# Side-chain recognition between a minibinder and a DUF1223 protein

The target was a DUF1223 domain-containing protein from Comamonadaceae.

Target sequence: MPTPRRLSAAAFATALIAGAPLLAHSQSLCSSDGQAQPVALVERFINADCGDCWTQPPAVEPATSAVVLDWIVPGSRLGDDAPLATAALRESQERLEQLHRPVAQATDTYVSDIGPAAAAAAPGRLRVMVGPAVNDYRAAGISLPRGKAQQPAYRYTLLLTETLPAGTEGSPVARNLVRNVLQDTWSQGNQLPQSARDLLWKETRPMRIPDGANPDRMNVVGWLEDASGRIVAAARSRCTAP

Starting minibinder: MTRFEEQFEAFIEIFERRMGGSSENIEEDFEEIKEELEEQYDDVEEEVLEAIEEYKEAFVRFE

This is the structural model for those sequences.
Amino acid sequence: MPTPRRLSAAAFATALIAGAPLLAHSQSLCSSDGQAQPVALVERFINADCGDCWTQPPAVEPATSAVVLDWIVPGSRLGDDAPLATAALRESQERLEQLHRPVAQATDTYVSDIGPAAAAAAPGRLRVMVGPAVNDYRAAGISLPRGKAQQPAYRYTLLLTETLPAGTEGSPVARNLVRNVLQDTWSQGNQLPQSARDLLWKETRPMRIPDGANPDRMNVVGWLEDASGRIVAAARSRCTAP
Amino acid sequence: MTRFEEQFEAFIEIFERRMGGSSENIEEDFEEIKEELEEQYDDVEEEVLEAIEEYKEAFVRFE
Repeated sequence: MPTPRRLSAAAFATALIAGAPLLAHSQSLCSSDGQAQPVALVERFINADCGDCWTQPPAVEPATSAVVLDWIVPGSRLGDDAPLATAALRESQERLEQLHRPVAQATDTYVSDIGPAAAAAAPGRLRVMVGPAVNDYRAAGISLPRGKAQQPAYRYTLLLTETLPAGTEGSPVARNLVRNVLQDTWSQGNQLPQSARDLLWKETRPMRIPDGANPDRMNVVGWLEDASGRIVAAARSRCTAP
Repeated sequence: MTRFEEQFEAFIEIFERRMGGSSENIEEDFEEIKEELEEQYDDVEEEVLEAIEEYKEAFVRFE
């Protein structure tokens, strides 16, 4: 067991004053601010029944500029005994349905370009954040400032993700595992009033951390879809490494 | 389930019900959530109130 130590870079109970109070600034909030907007999304779907699919490297290496997500889809054969059952989400199946794709017995990879349709203007700079973890929830948020070329409605998606380094839990590659999903519609009825900090829409929610996930490895990824289902804006959070 | 866990889950339920659309003023919304939680429990644990404040501060900073 490691010796207990007072922080030089850790939790709110942290208390150590010999050093700078590094722990007081920004440790509980990570955001998309200061980062380039993603231009591509790579979604890797893995059937929970297929343990080999997790332990073998994917056939294609994604571009370094893409946001990569790993979705575990409930399988139809092994139920709670499936090798990946504890990471399976119903929302993974719902995402495939939104993409008009079947649940594969092994893997499926889908690539989306992020941006407005040709000749349309972008809706603006989508922002996301992930904040403190308390009692199996992480604070999360997604917002869009007012702009000139926004549509009357969007579907927003906010994902809580867990980064697994290569070699973790039997995966030969790094994973960005989807752990929870918030998805709903922004429309005229939930626009913020003109006086509210120049934002048009905002959602902030405690998002549940499922059993077995490591809250210290979590971030968020968010996007907006227009009425045709095109992803017209996206963002991901980054935390400063200690 | 501890008293902390029970009361924090109650906060989550109140939050989800009240914050199911866009929020105009995070500070006012959290005051209303805390008032409702205090209507449900005679003695809300101090650690629950501290955790709620931590969430509020994160959401305010996101604005």

All structures and binding effects described here were predicted by computation, and none was measured.

## Helix 3 and the loop after helix 1

Changing the binder's F to M at position 62, in helix 3, was computed to be strongly unfavorable relative to the template, the best design so far (here the starting one). F62 had rested against target R127, V128, M129, G141, I142, S143 and T204, with a backbone hydrogen bond to R127. M62 met only target L29, and the binder docked differently, suggesting that a flexible chain could not replace the flat ring.

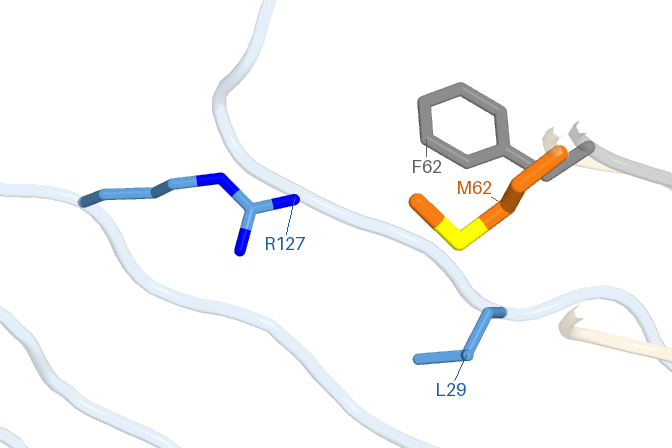
F to M at position 62 near target L29 and R127, with the template overlaid on the new pose (old side chain gray, new orange, target residues blue). The close-ups each come from a single predicted structure, whose polar contacts are dashed; the text counts only contacts that most of the models share.

G to W at position 21 was predicted to be harmless but offered no advantage, so it was not kept. This loop glycine had only grazed target E203 and R205, and tryptophan found no lasting partner for its large ring.

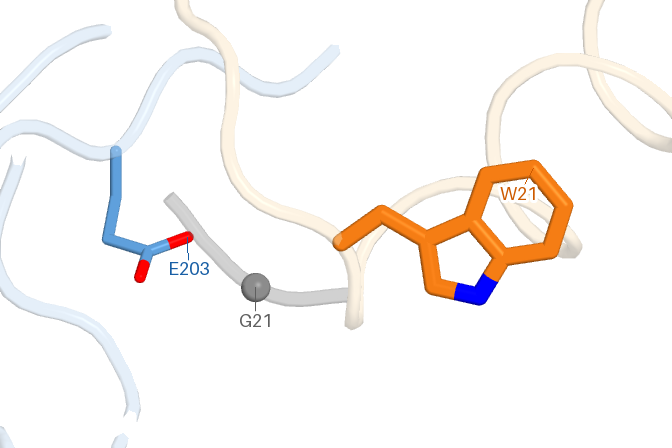
G to W at position 21, with target E203.

A mutant combining S to W at position 22 with F to T at position 59 underperformed in silico. W22 lay against target L192, P193 and A196 but lacked serine's hydrogen bonds to the backbone of N190 and K202. F59 had covered target M129, A139, T204 and R205, whereas the small threonine only brushed T204. Either loss could have been responsible.

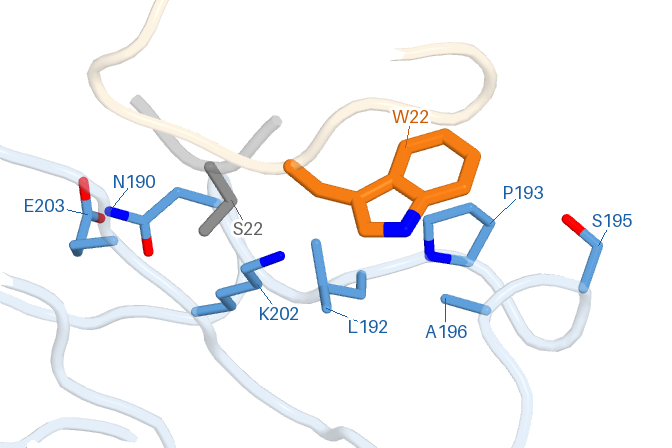
S to W at position 22, with target N190, L192, P193, A196 and K202.

## Helices against the target's strands

Y to L at position 55, together with F to T at position 59, was predicted to be harmful. Leucine kept nonpolar contact with target V134 and A139 and reached P206, but lacked tyrosine's hydrogen bonds to the backbone of V134 and Y137. T59 touched only target T204, and the binder shifted. With both rings removed at once, their contributions could not be separated.

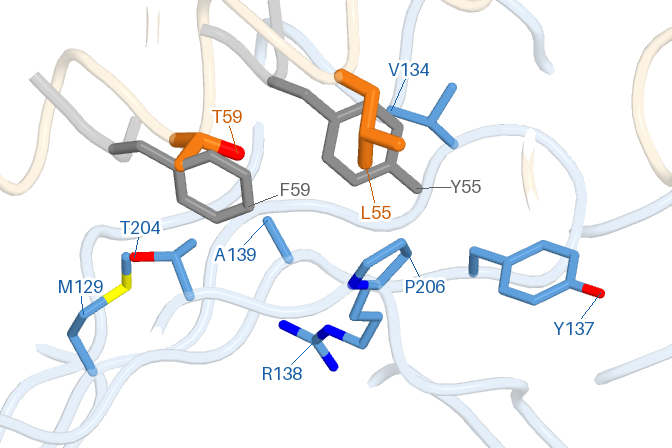
Y to L at position 55 and F to T at position 59, with target M129, V134, Y137, A139, T204 and P206.

On its own, F to D at position 59 was computed to be unfavorable. The binder adopted another pose, with aspartate skimming target L29. A charged carboxylate was probably ill suited to the nonpolar patch at target M129 and A139 that phenylalanine had covered.

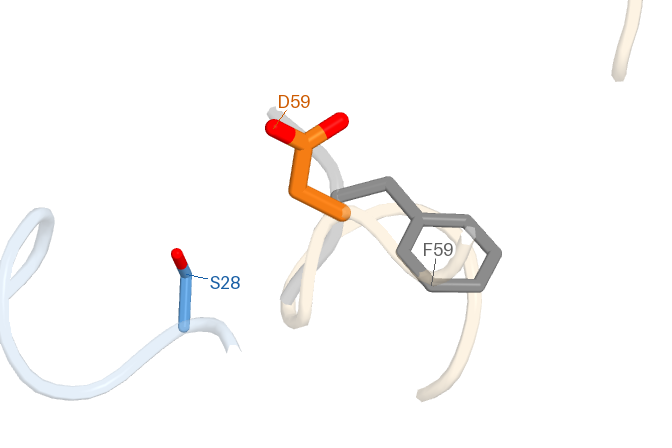
F to D at position 59 near target S28, with the template overlaid on the new pose.

The mutant with F to Q at position 62 underperformed in silico. As with methionine, the binder sat differently and the strand contacts gave way to target L29. A polar amide apparently could not stand in for the ring.

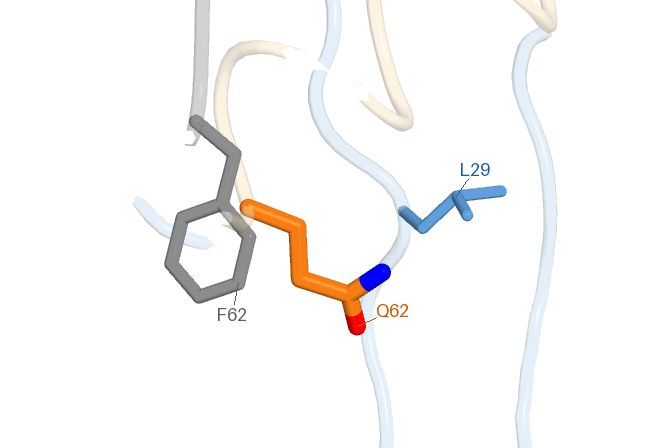
F to Q at position 62 near target L29, with the template overlaid on the new pose.

Pairing I to M at position 12 with E to Q at position 54 was predicted to be harmful. In helix 1, M12 retained isoleucine's partners, target Y137 and P206. In helix 3, E54 had leaned on target P132, which Q54 only grazed. The salt bridge from binder E63 to target R197 also disappeared, but these modest differences singled out no cause.

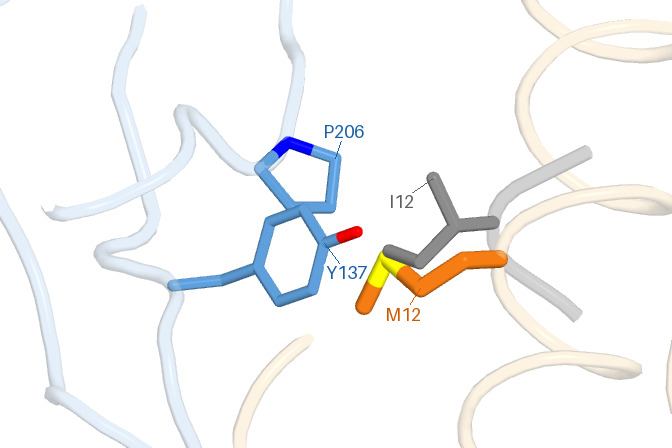
I to M at position 12, with target Y137 and P206.

With F to L at position 62, the binder underperformed in silico by a wide margin. It could not be placed reliably on the target, so no new contacts could be read. Hydrophobicity alone seemed insufficient for the strand surface that F62 had occupied.

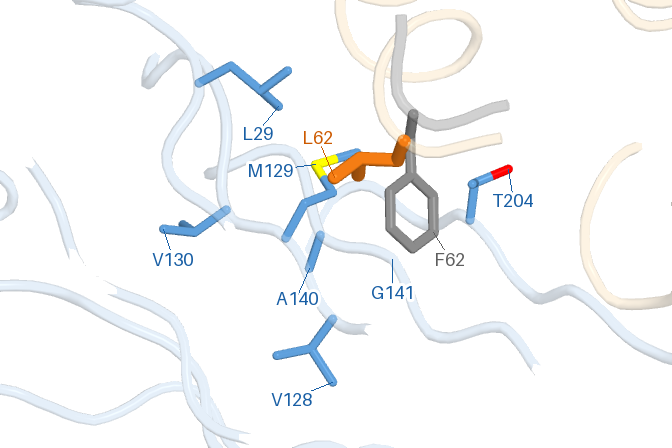
F to L at position 62, with the mutant overlaid on the template's pose near target V128, M129, G141 and T204.

Y to R at position 55 plus F to I at position 59 was computed to be highly unfavorable. Again no dependable pose emerged. Putting a charge near target V134 and A139, or losing the rings that had covered that region, might have been the cause.

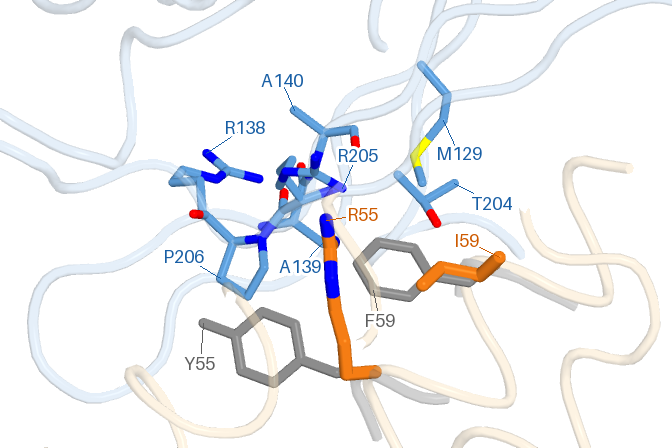
Y to R at position 55 and F to I at position 59, overlaid on the template's pose near target M129, A139, T204 and P206.

F to V at position 62 was predicted to be very harmful. The binder docked differently, leaving valine against only target L29. This short, branched side chain presumably could not span the surface from target R127 to T204 as phenylalanine had.

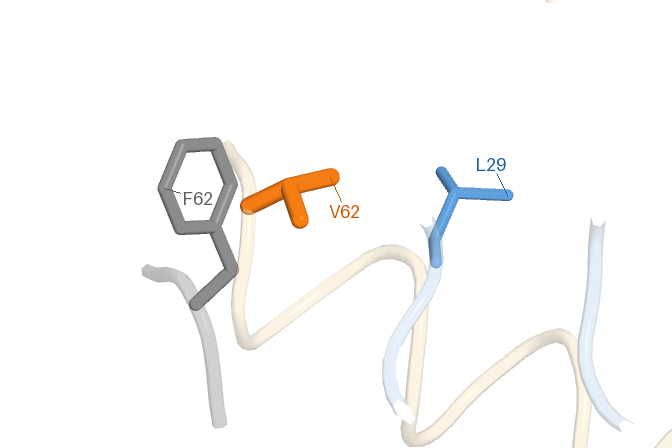
F to V at position 62 near target L29, with the template overlaid on the new pose.

A mutant carrying F to L at position 59 and R to Y at position 61 underperformed in silico. Y61 touched target L29, as arginine had, while L59 kept target T204 but lost M129, A139 and R205. The reduced coverage at position 59 was the likelier cause, although neither change was tested alone.

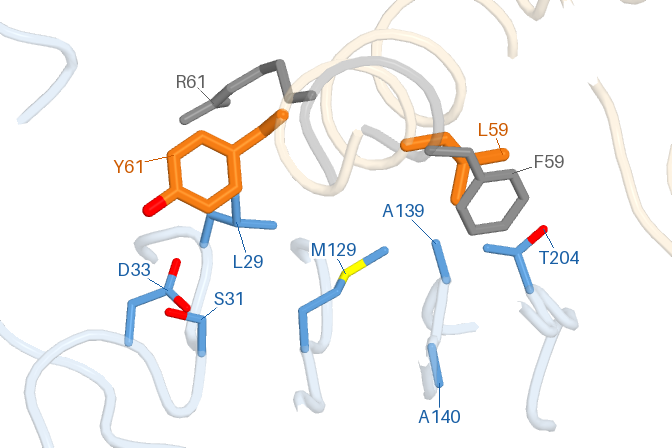
F to L at position 59 and R to Y at position 61, with target L29, M129, A139 and T204.

Together, F to Y at position 4 and F to P at position 62 were computed to be unfavorable. Y4, in helix 1, stayed against target N135 and added a hydrogen bond to it. P62 preserved the backbone hydrogen bond to target R127 but none of the ring's packing, a loss that plausibly outweighed any gain.

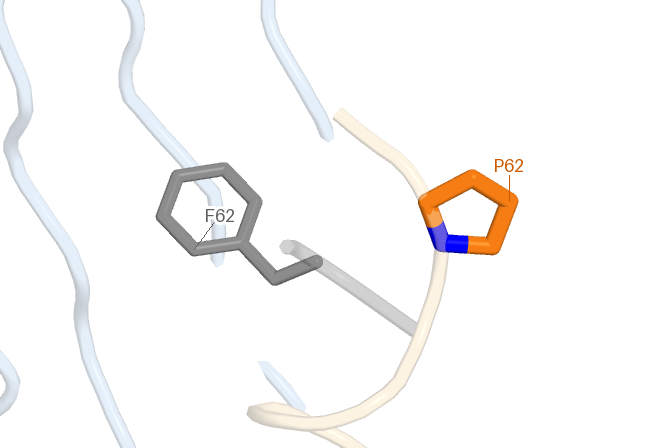
F to P at position 62, with the template overlaid on the new pose and no target residue near enough to draw.

## The binder's C-terminus

The mutant with E to F at position 63 outperformed the starting design in silico and became the template. Glutamate had formed salt bridges with target R197 and K202. Phenylalanine instead lay across target G141, I142, S143, K202 and T204, taking over G141 and I142 from binder F62. Covering the strands with adjacent rings was apparently worth more than the terminal salt bridges, which water tends to weaken.

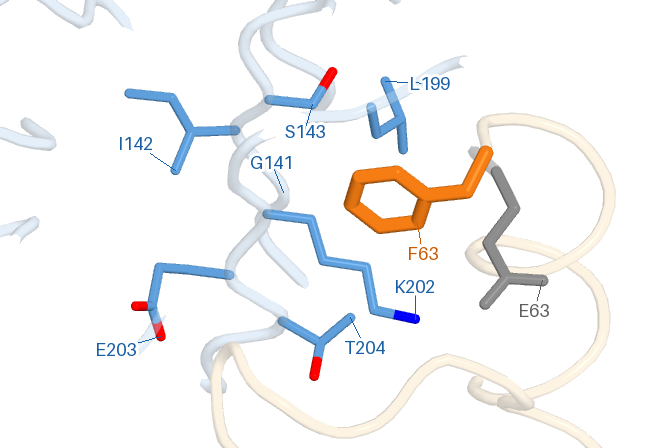
E to F at position 63, with target G141, I142, S143, K202 and T204.

## The loop and the helical faces

F to M at position 15 with S to N at position 22 was computed to be neutral, and the template stayed as it was. In helix 1, F15 had touched target T204 and P206, while M15 touched R205 and P206, so nonpolar contact persisted. Serine and asparagine alike only skirted the target loop around N190 to L192.

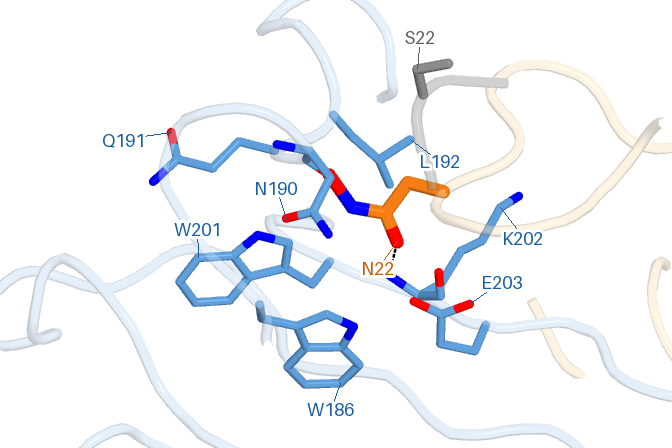
S to N at position 22 near target N190, Q191 and L192, with the template overlaid on the new pose.

Combining S to N at position 22 with Y to W at position 55 was predicted to be helpful, and both changes entered the template. N22 remained at the fringe of the interface. Y55 had donated a hydrogen bond to the backbone of target Y137, whereas W55 bonded to that of P132. It kept target P132, R138 and A139 as packing partners and exchanged V134 for Y137 and P206. The larger ring, still a hydrogen-bond donor, offered a plausible explanation, but no mutant isolated it.

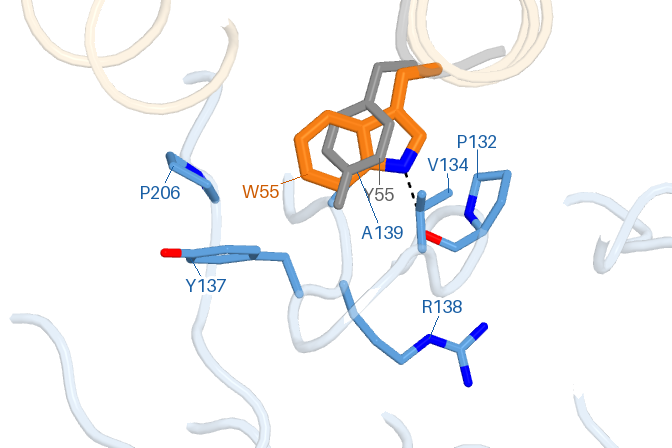
Y to W at position 55, with target P132, V134, Y137, R138, A139 and P206.

I to W at position 12 with E to Y at position 24 underperformed this template in silico and was not kept. Despite its bulk, W12 held only target P206 and lost Y137. Y24 lay against target L192 and P193 but gave up glutamate's hydrogen bond to S195. Binder F15 also lost target T204 and R205, hinting that helix 1 was less well seated.

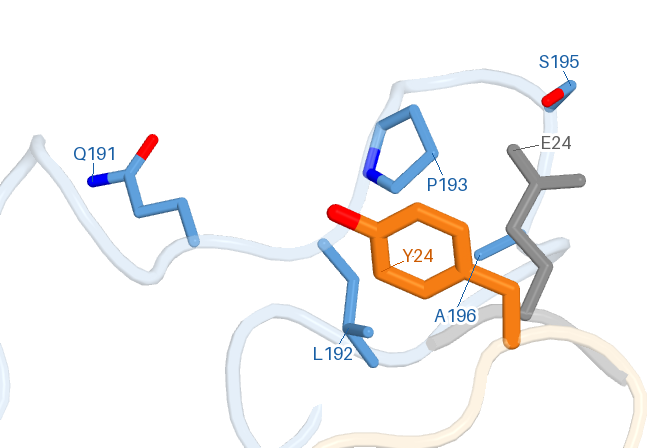
E to Y at position 24, with target L192, P193 and S195.

## The interface as a whole

The best design carried S to N at position 22, Y to W at position 55 and E to F at position 63. It far outperformed the starting design in silico, with a confidently predicted interface.

Final minibinder: MTRFEEQFEAFIEIFERRMGGNSENIEEDFEEIKEELEEQYDDVEEEVLEAIEEWKEAFVRFF

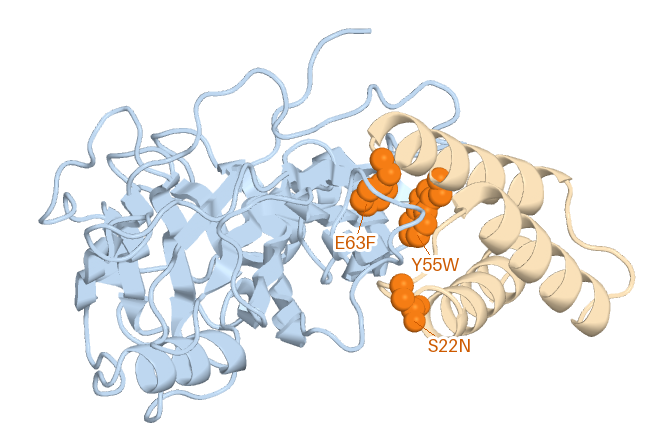
The final complex, with the target pale blue, the binder pale orange and the side chains changed from the start as orange spheres.

The predictions favored a row of aromatic side chains along helix 3 and the binder's C-terminus, laid across the target's strands. Phenylalanine suited position 59 over target M129 and A139, position 62 over R127 to M129, and position 63 over I142, S143 and T204. Position 55 appeared to want a large ring able to hydrogen-bond to the target backbone. In helix 1, nonpolar F4, F8, I12 and F15 provided support around target V134, Y137 and P206, while E9 paired with target R208.

The predictions argued against aliphatic or polar replacements at position 62 and a negative charge at 59, and every paired change that removed a ring at 55 or 59 also fared worse. Added bulk was no general remedy, since mutants with new rings at binder positions 12, 21, 22 or 24 brought no computed gain.